# Mutations in a nanobody designed against an mRNA interferase

Target, an mRNA interferase from unclassified Mycoplasmatales (possibly one domain of it): MTEKLIRRGEVFWVDLPDSKGRELKEIHPCLVISNDRQNLFSPLITVMPITSLKAGDKIFPFQIFIQLKKESVILVDQIQTIDREKFLDRIAKVSEEIMEKVEKSLHITLSLKN

Starting design, a 125-residue nanobody (VHH): EVQLVESGGGLVEAGGSLRLSCVASGLTSDTNAMAWFRQVPGQEREFVSHIIFFGDRTYYADSVKGRFTISRDNAKNAMYLQMNELKPDDTAVYYCAAGEVILTSSRPLVEYDFWGQGTQVTVSS

The two are predicted to dock like this:
């Protein structure tokens, strides 16, 4: 079996876990935020989901706007750890500007100091 | 090794049509866009069109919009450029390129790392 290379700053389609057992299995775009040592050697990858903006939606200050097929936001406050076997197709990597915004938002969201 | 091989160039009368093909081999998962560029001797390469693999999204230079159509056949690892209503100004060497998409807050950027050898298109008046 060919191992899939998963790197920080990449967006993948991910088969996210069924949260309540009654919801349909959902495939979502997710941004990889775990470091590449973890990504290479761990079965578990840390991600942020990306969701489409609905008409009239506002972006919260800590959410990061990104353009996929549709106008979307990175959900910085919905960090998840997902088994690498749930990762499907790679979409693309994000710009350094996007990653910088994500990192700043993480400091705020998690109340990180220094 | 990544290789891009263009074909389908030639001589055609103004108003005519031509279809270019680019067959790719050795692409990795990082390569998720392909493009056509063209170059007239003594000028810089000019973007013509690209296709981004996720969603098969296409973009065209204004000079070719409505006349040229880019498409991809994933099963054959091939990209095509259908060129209609050709003009003498379309005369150039056409290059296939492949690269990596970078997502931004606006239009995606592509870094084209791989290039073919080119195929000549000549449009006579």
């Amino acid at each position: 079996m060919t191992e899939k290379l998963i790197r920080r700053g990449e967006v993948f389609w991910v088969d996210l876990p069924d949260s309540k057992g009654r919801e349909l299995k959902e495939i979502h775009p997710c941004l990889v935020i775990s470091n590449d040592r973890q990504n290479l050697f761990s079965p578990l990858i840390t991600v942020m989901p990306i969701t489409s903006l609905k008409a009239g939606d506002k972006i919260f200050p800590f959410q990061i706007f990104i353009q996929l097929k549709k106008e979307s936001v990175i959900l910085v406050d919905q960090i998840q750890t997902i088994d690498r076997e749930k990762f499907l197709d790679r979409i693309a990597k994000v710009s350094e500007e996007i990653m910088e915004k994500v990192e700043k938002s993480l400091h705020i969201t998690l109340s990180l100091k220094n | 090794e990544v290789q891009l091989v263009e074909s389908g160039g030639g001589l055609v009368e103004a108003g005519g049509s031509l279809r270019l093909s680019c067959v790719a081999s050795g692409l990795t998962s990082d390569t998720n866009a392909m493009a056509w560029f063209r170059q007239v001797p003594g000028q810089e390469r000019e973007f013509v069109s690209h296709i981004i693999f996720f969603g098969d999204r296409t973009y065209y230079a204004d000079s070719v919009k409505g006349r040229f159509t880019i498409s991809r056949d994933n099963a054959k690892n091939a990209m095509y450029l259908q060129m209609n209503e050709l003009k003498p100004d379309d005369t150039a060497v056409y290059y296939c390129a492949a690269g990596e998409v970078i997502l931004t807050s606006s239009r995606p950027l592509v870094e084209y790392d791989f290039w073919g050898q080119g195929t000549q298109v000549t449009v006579s008046s």

The site on the target comprises strand residues E10, V11, W13, F65–Q67 and I91–V94, loop residues L5, R7, L68, K69, R90 and S95, and I98 in a helix. The nanobody meets it with all three CDR loops. Numbering runs sequentially along each chain and follows no antibody scheme.

Binding has not been measured; every structure and outcome here comes from computational prediction. Each trial mutates the best design so far and is compared with it.

## Trial 1: S106P

S106P, in CDR3, ranks worse than the starting design. The serine only grazes target Q67, yet with proline the model cannot place the nanobody reliably. So small a contact hardly explains this. Proline restricts the backbone and removes its NH, which may disturb the loop's shape.

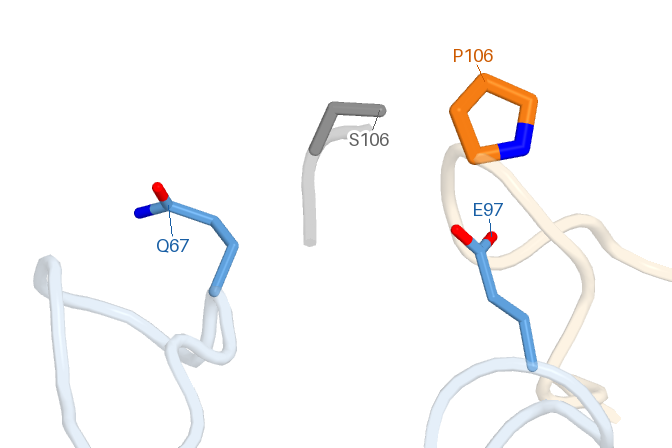
S106P laid onto the earlier design's pose near target Q67 and E97, with the old side chain gray, the new one orange and target residues blue. Only one of the repeated predictions is pictured each time, with dashes for its possible hydrogen bonds; only those that persist from model to model count as bonds in the text.

## Trial 2: L103Y

L103Y, also in CDR3, is predicted to impair binding severely. The leucine nestles among target V11, I66, L68, A92, K93 and V94, while its backbone hydrogen-bonds to the backbones of K93 and S95. The tyrosine variant has no dependable binding geometry. A rigid ring tipped with a hydroxyl probably fits this largely hydrophobic pocket poorly.

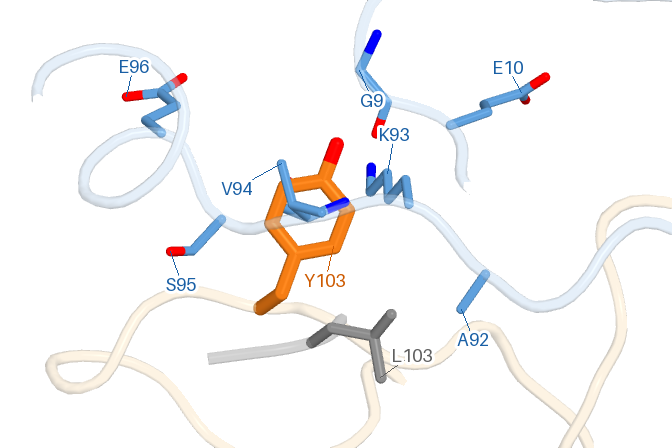
L103Y laid onto the earlier design's pose, with target G9, E10 and A92–E96.

## Trial 3: F54H and E100Q

Together, F54H in CDR2 and E100Q in CDR3 give a poorer predicted binder. Binder F54 rests against target I91, and binder E100 forms salt bridges with target R90 and K93, despite lying near the like-charged E10. The variant's placement is uncertain. Histidine is more polar than phenylalanine and glutamine cannot form salt bridges, so either mutation could be responsible.

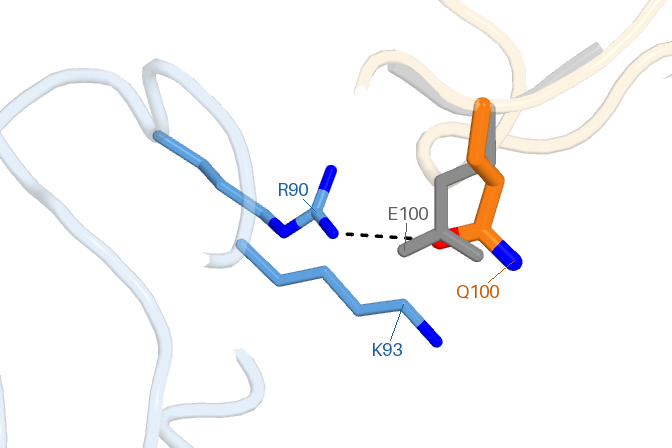
E100Q with target R90 and K93.

## Trial 4: T104I

With T104I in CDR3, the nanobody is expected to be a much weaker binder. The threonine makes a backbone-to-backbone hydrogen bond with target Q67, and the mutant has no trustworthy pose. Isoleucine could in principle make the same bond, so that contact does not explain the result. The missing hydroxyl or the added bulk may matter.

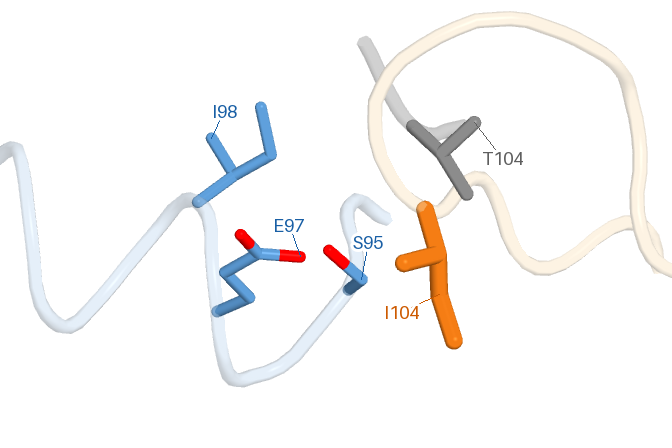
T104I laid onto the earlier design's pose, with target S95, E97 and I98.

## Trial 5: S105K

The CDR3 mutation S105K ranks far worse. The small serine lies against target F65, whereas the lysine variant cannot be positioned with confidence. A long, charged side chain may be hard to accommodate where the loop runs close to this aromatic ring.

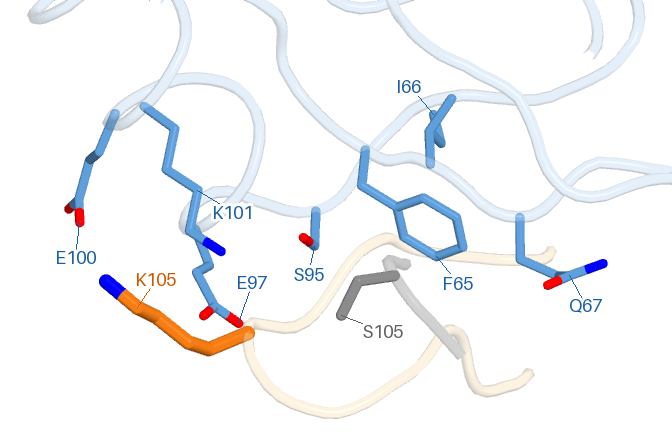
S105K laid onto the earlier design's pose, with the target's F65–Q67, S95, E97, E100 and K101.

## Trial 6: T104V

T104V yields a much poorer predicted binder. The starting design's backbone bond to target Q67 again gives way to an uncertain arrangement. Valine is nearly the shape of threonine, with a methyl in place of the hydroxyl, so bulk is an unlikely cause. Taken with T104I, this suggests that the hydroxyl matters, perhaps by supporting the conformation of CDR3.

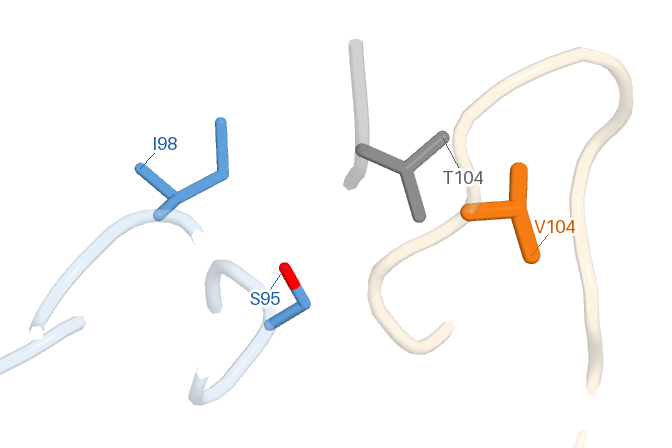
T104V laid onto the earlier design's pose, with target S95 and I98.

## Trial 7: F54M and L103T

The combination of F54M and L103T is predicted to impair binding greatly. The original side chains cover target I91 and fill the pocket around V11, I66 and V94, respectively; no reliable complex emerges once they are replaced. Methionine lacks the flat ring, and threonine is shorter and more polar than leucine. An underfilled pocket is plausible, but the two effects cannot be separated.

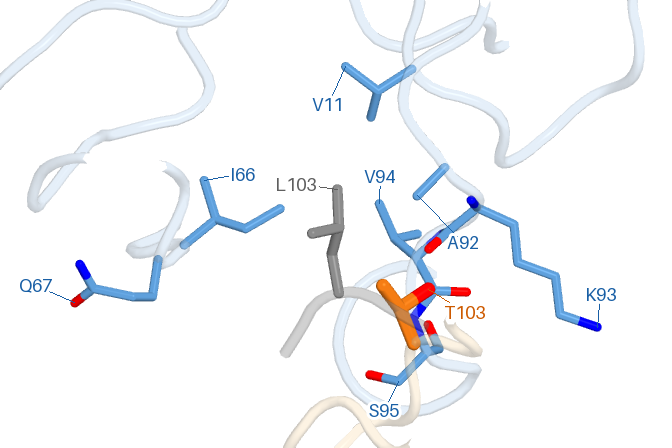
L103T laid onto the earlier design's pose, with target V11, I66, Q67 and A92–S95.

## Trial 8: L103K

L103K ranks far worse than the best design so far. Leucine's snug fit among target V11, I66, L68 and V94 is replaced by an unresolved binding mode. Lysine has a hydrocarbon stem, but burying its charged tip among these side chains would probably be costly.

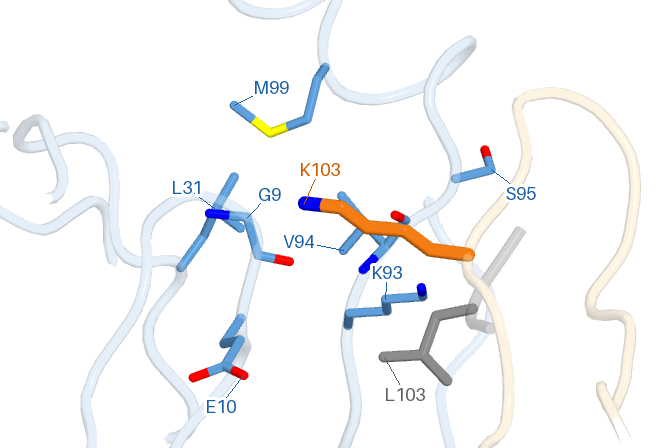
L103K laid onto the earlier design's pose, with target G9, E10, L31, K93–S95 and M99.

## Trial 9: L103D

A much weaker binder is expected from L103D. Aspartate branches as leucine does, but offers a carboxylate to the same hydrophobic pocket, and the model settles on no convincing pose. With aromatic, polar, positive and negative replacements all faring badly, the pocket appears to need both leucine's size and its nonpolar character.

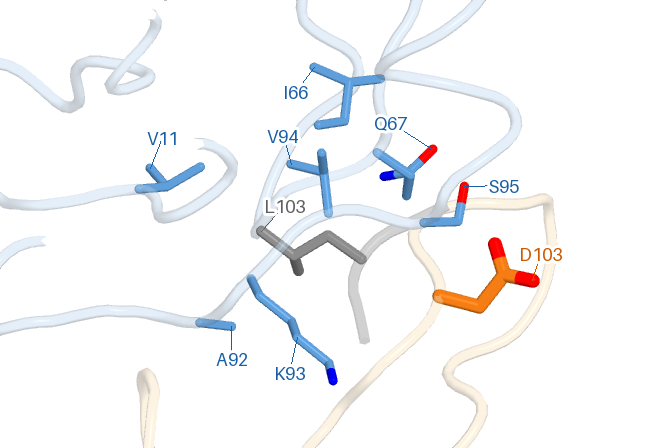
L103D laid onto the earlier design's pose, with target V11, I66, Q67 and A92–S95.

## Trial 10: S29R

S29R, in CDR1, is predicted to improve binding. The serine makes only a backbone hydrogen bond to target R90. Arginine gives this up, but reaches target L5 and forms a salt bridge with E10. These gains appear to outweigh its closeness to the positive R7 and R90. Elsewhere, binder R57 gains contact with target K69, and binder D30 loses its salt bridge to R7. S29R is carried forward.

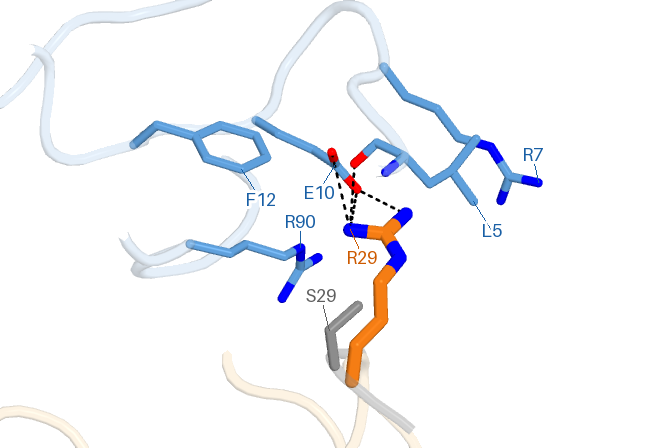
S29R with target L5, R7, E10, F12 and R90.

## Trial 11: R29P

R29P ranks worse than the S29R design. Proline makes only glancing contact with target R90, losing arginine's contact with L5 and its salt bridge to E10. The salt bridge between binder D30 and target R7 returns, but apparently does not compensate. This supports the value of reach and positive charge at position 29, so arginine stays.

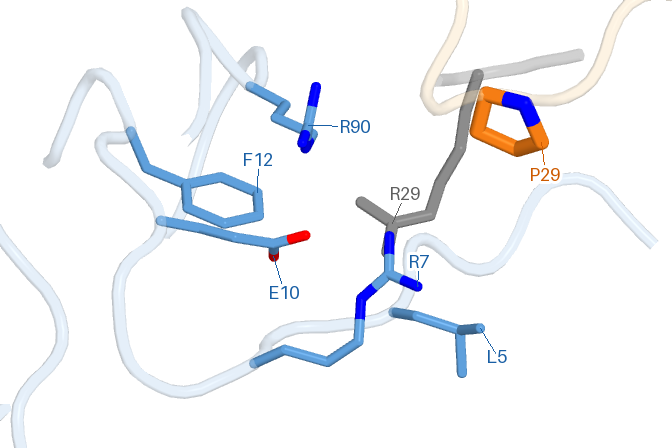
R29P with target L5, R7, E10, F12 and R90.

## Trial 12: R29H and N32Y

Pairing R29H with N32Y, both in CDR1, gives a far poorer predicted binder. Beforehand, binder R29 engages target L5 and E10, and binder N32 hydrogen-bonds to the backbone of target I91. Afterwards the nanobody's position is unreliable. Histidine is shorter than arginine and mostly neutral, while tyrosine puts a large ring in place of a small amide. Either could account for the decline.

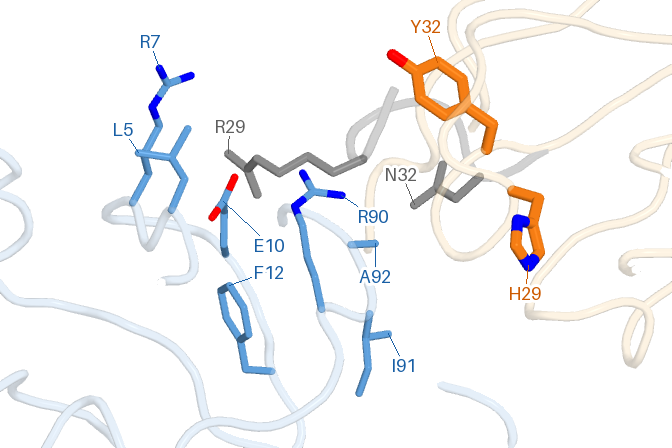
R29H and N32Y laid onto the earlier design's pose, with target L5, R7, E10, F12 and R90–A92.

## Trial 13: R29W and S106K

R29W with S106K is expected to make a much weaker binder. Tryptophan cannot reproduce arginine's salt bridge to target E10, and lysine adds length and charge where serine merely brushes target Q67. The model gives no secure placement, and neither mutation is tested alone.

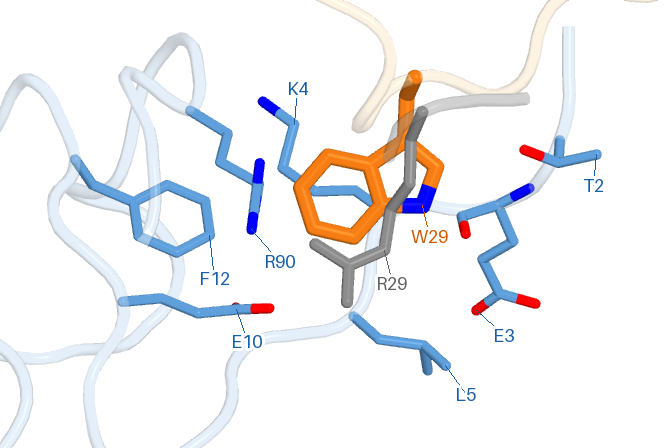
R29W with target T2–L5, E10, F12 and R90.

## Trial 14: N32I

On its own, N32I ranks far worse. Asparagine hydrogen-bonds to the backbone of target I91, which an isoleucine side chain cannot do, and the resulting complex is poorly defined. This position probably benefits from a polar group able to satisfy the target's exposed backbone.

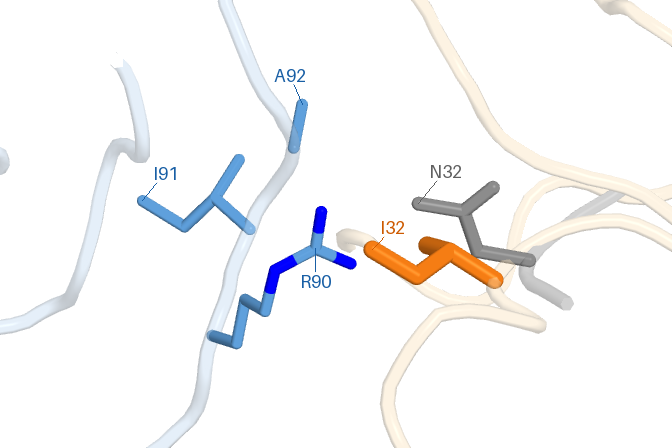
N32I with target R90, I91 and A92.

## Trial 15: D30V

D30V, in CDR1, makes a better predicted binder. Aspartate forms a salt bridge with target R90 but also sits close to the negative E10. Valine trades both for close nonpolar contact with R90. Relief of the repulsion may be worth more than the salt bridge, which has had no counterpart to R7 since S29R. D30V joins S29R in the best design so far.

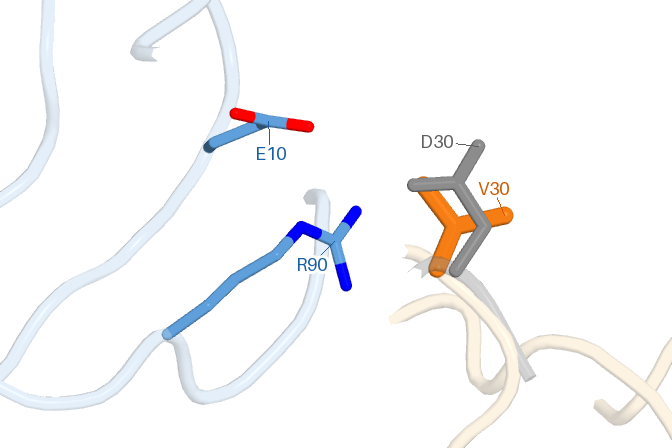
D30V with target E10 and R90.

## Trial 16: N32Q and R57I

N32Q in CDR1 and R57I in CDR2 are together predicted to improve binding. Glutamine keeps the amide but reaches farther, exchanging the hydrogen bond to target I91 for close contact with R90 and hydrogen bonds to it, including to its backbone. Isoleucine loses arginine's hydrogen bond to the backbone of target L68 but still lies against K69, now without a positive charge beside that lysine.

Binder F54 also gains contact with target L68 while losing one with A92. New hydrogen bonds link the backbone of binder G55 to target K69, and that of binder V101 to the backbone of K93. Both mutations are kept, though neither can be credited alone.

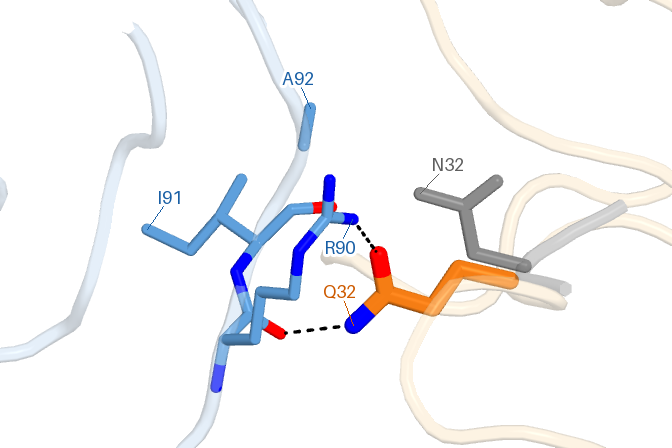
N32Q with target R90, I91 and A92.

## The final design

The best design overall carries S29R, D30V, N32Q and R57I. It ranks far better than the start, and its interface is predicted with confidence.

Final sequence: EVQLVESGGGLVEAGGSLRLSCVASGLTRVTQAMAWFRQVPGQEREFVSHIIFFGDITYYADSVKGRFTISRDNAKNAMYLQMNELKPDDTAVYYCAAGEVILTSSRPLVEYDFWGQGTQVTVSS

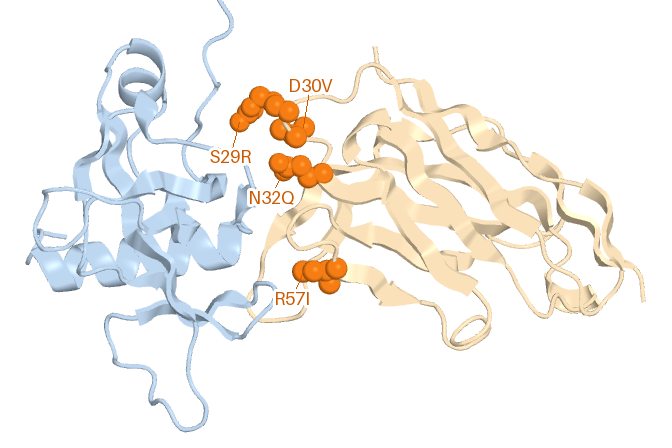
The whole final complex, with the target pale blue, the binder pale orange and side chains that differ from the start as orange spheres.

## What this target wants from a binder

The predictions favor a CDR3 that pairs its backbone with the target's, through binder V101, L103 and T104 to target K93, S95 and Q67. Leucine at 103 fills the hydrophobic pocket, and threonine at 104 is preferred to nonpolar look-alikes. Binder E100 complements target R90 and K93, and F54 covers W13, L68 and I91, although neither position is tested alone.

In CDR1, they favor arginine at 29 to reach target L5 and E10, a small nonpolar side chain at 30 against R90, and an amide at 32. Glutamine there works in combination with isoleucine at 57, which lies against target K69.

They disfavor charge or an aromatic ring at binder position 103, loss of the hydroxyl at 104, lysine at 105, proline at 29 or 106, and isoleucine at 32. An acid at 30 is also less favored, probably because a salt bridge to the target is worth less when a like charge sits beside it.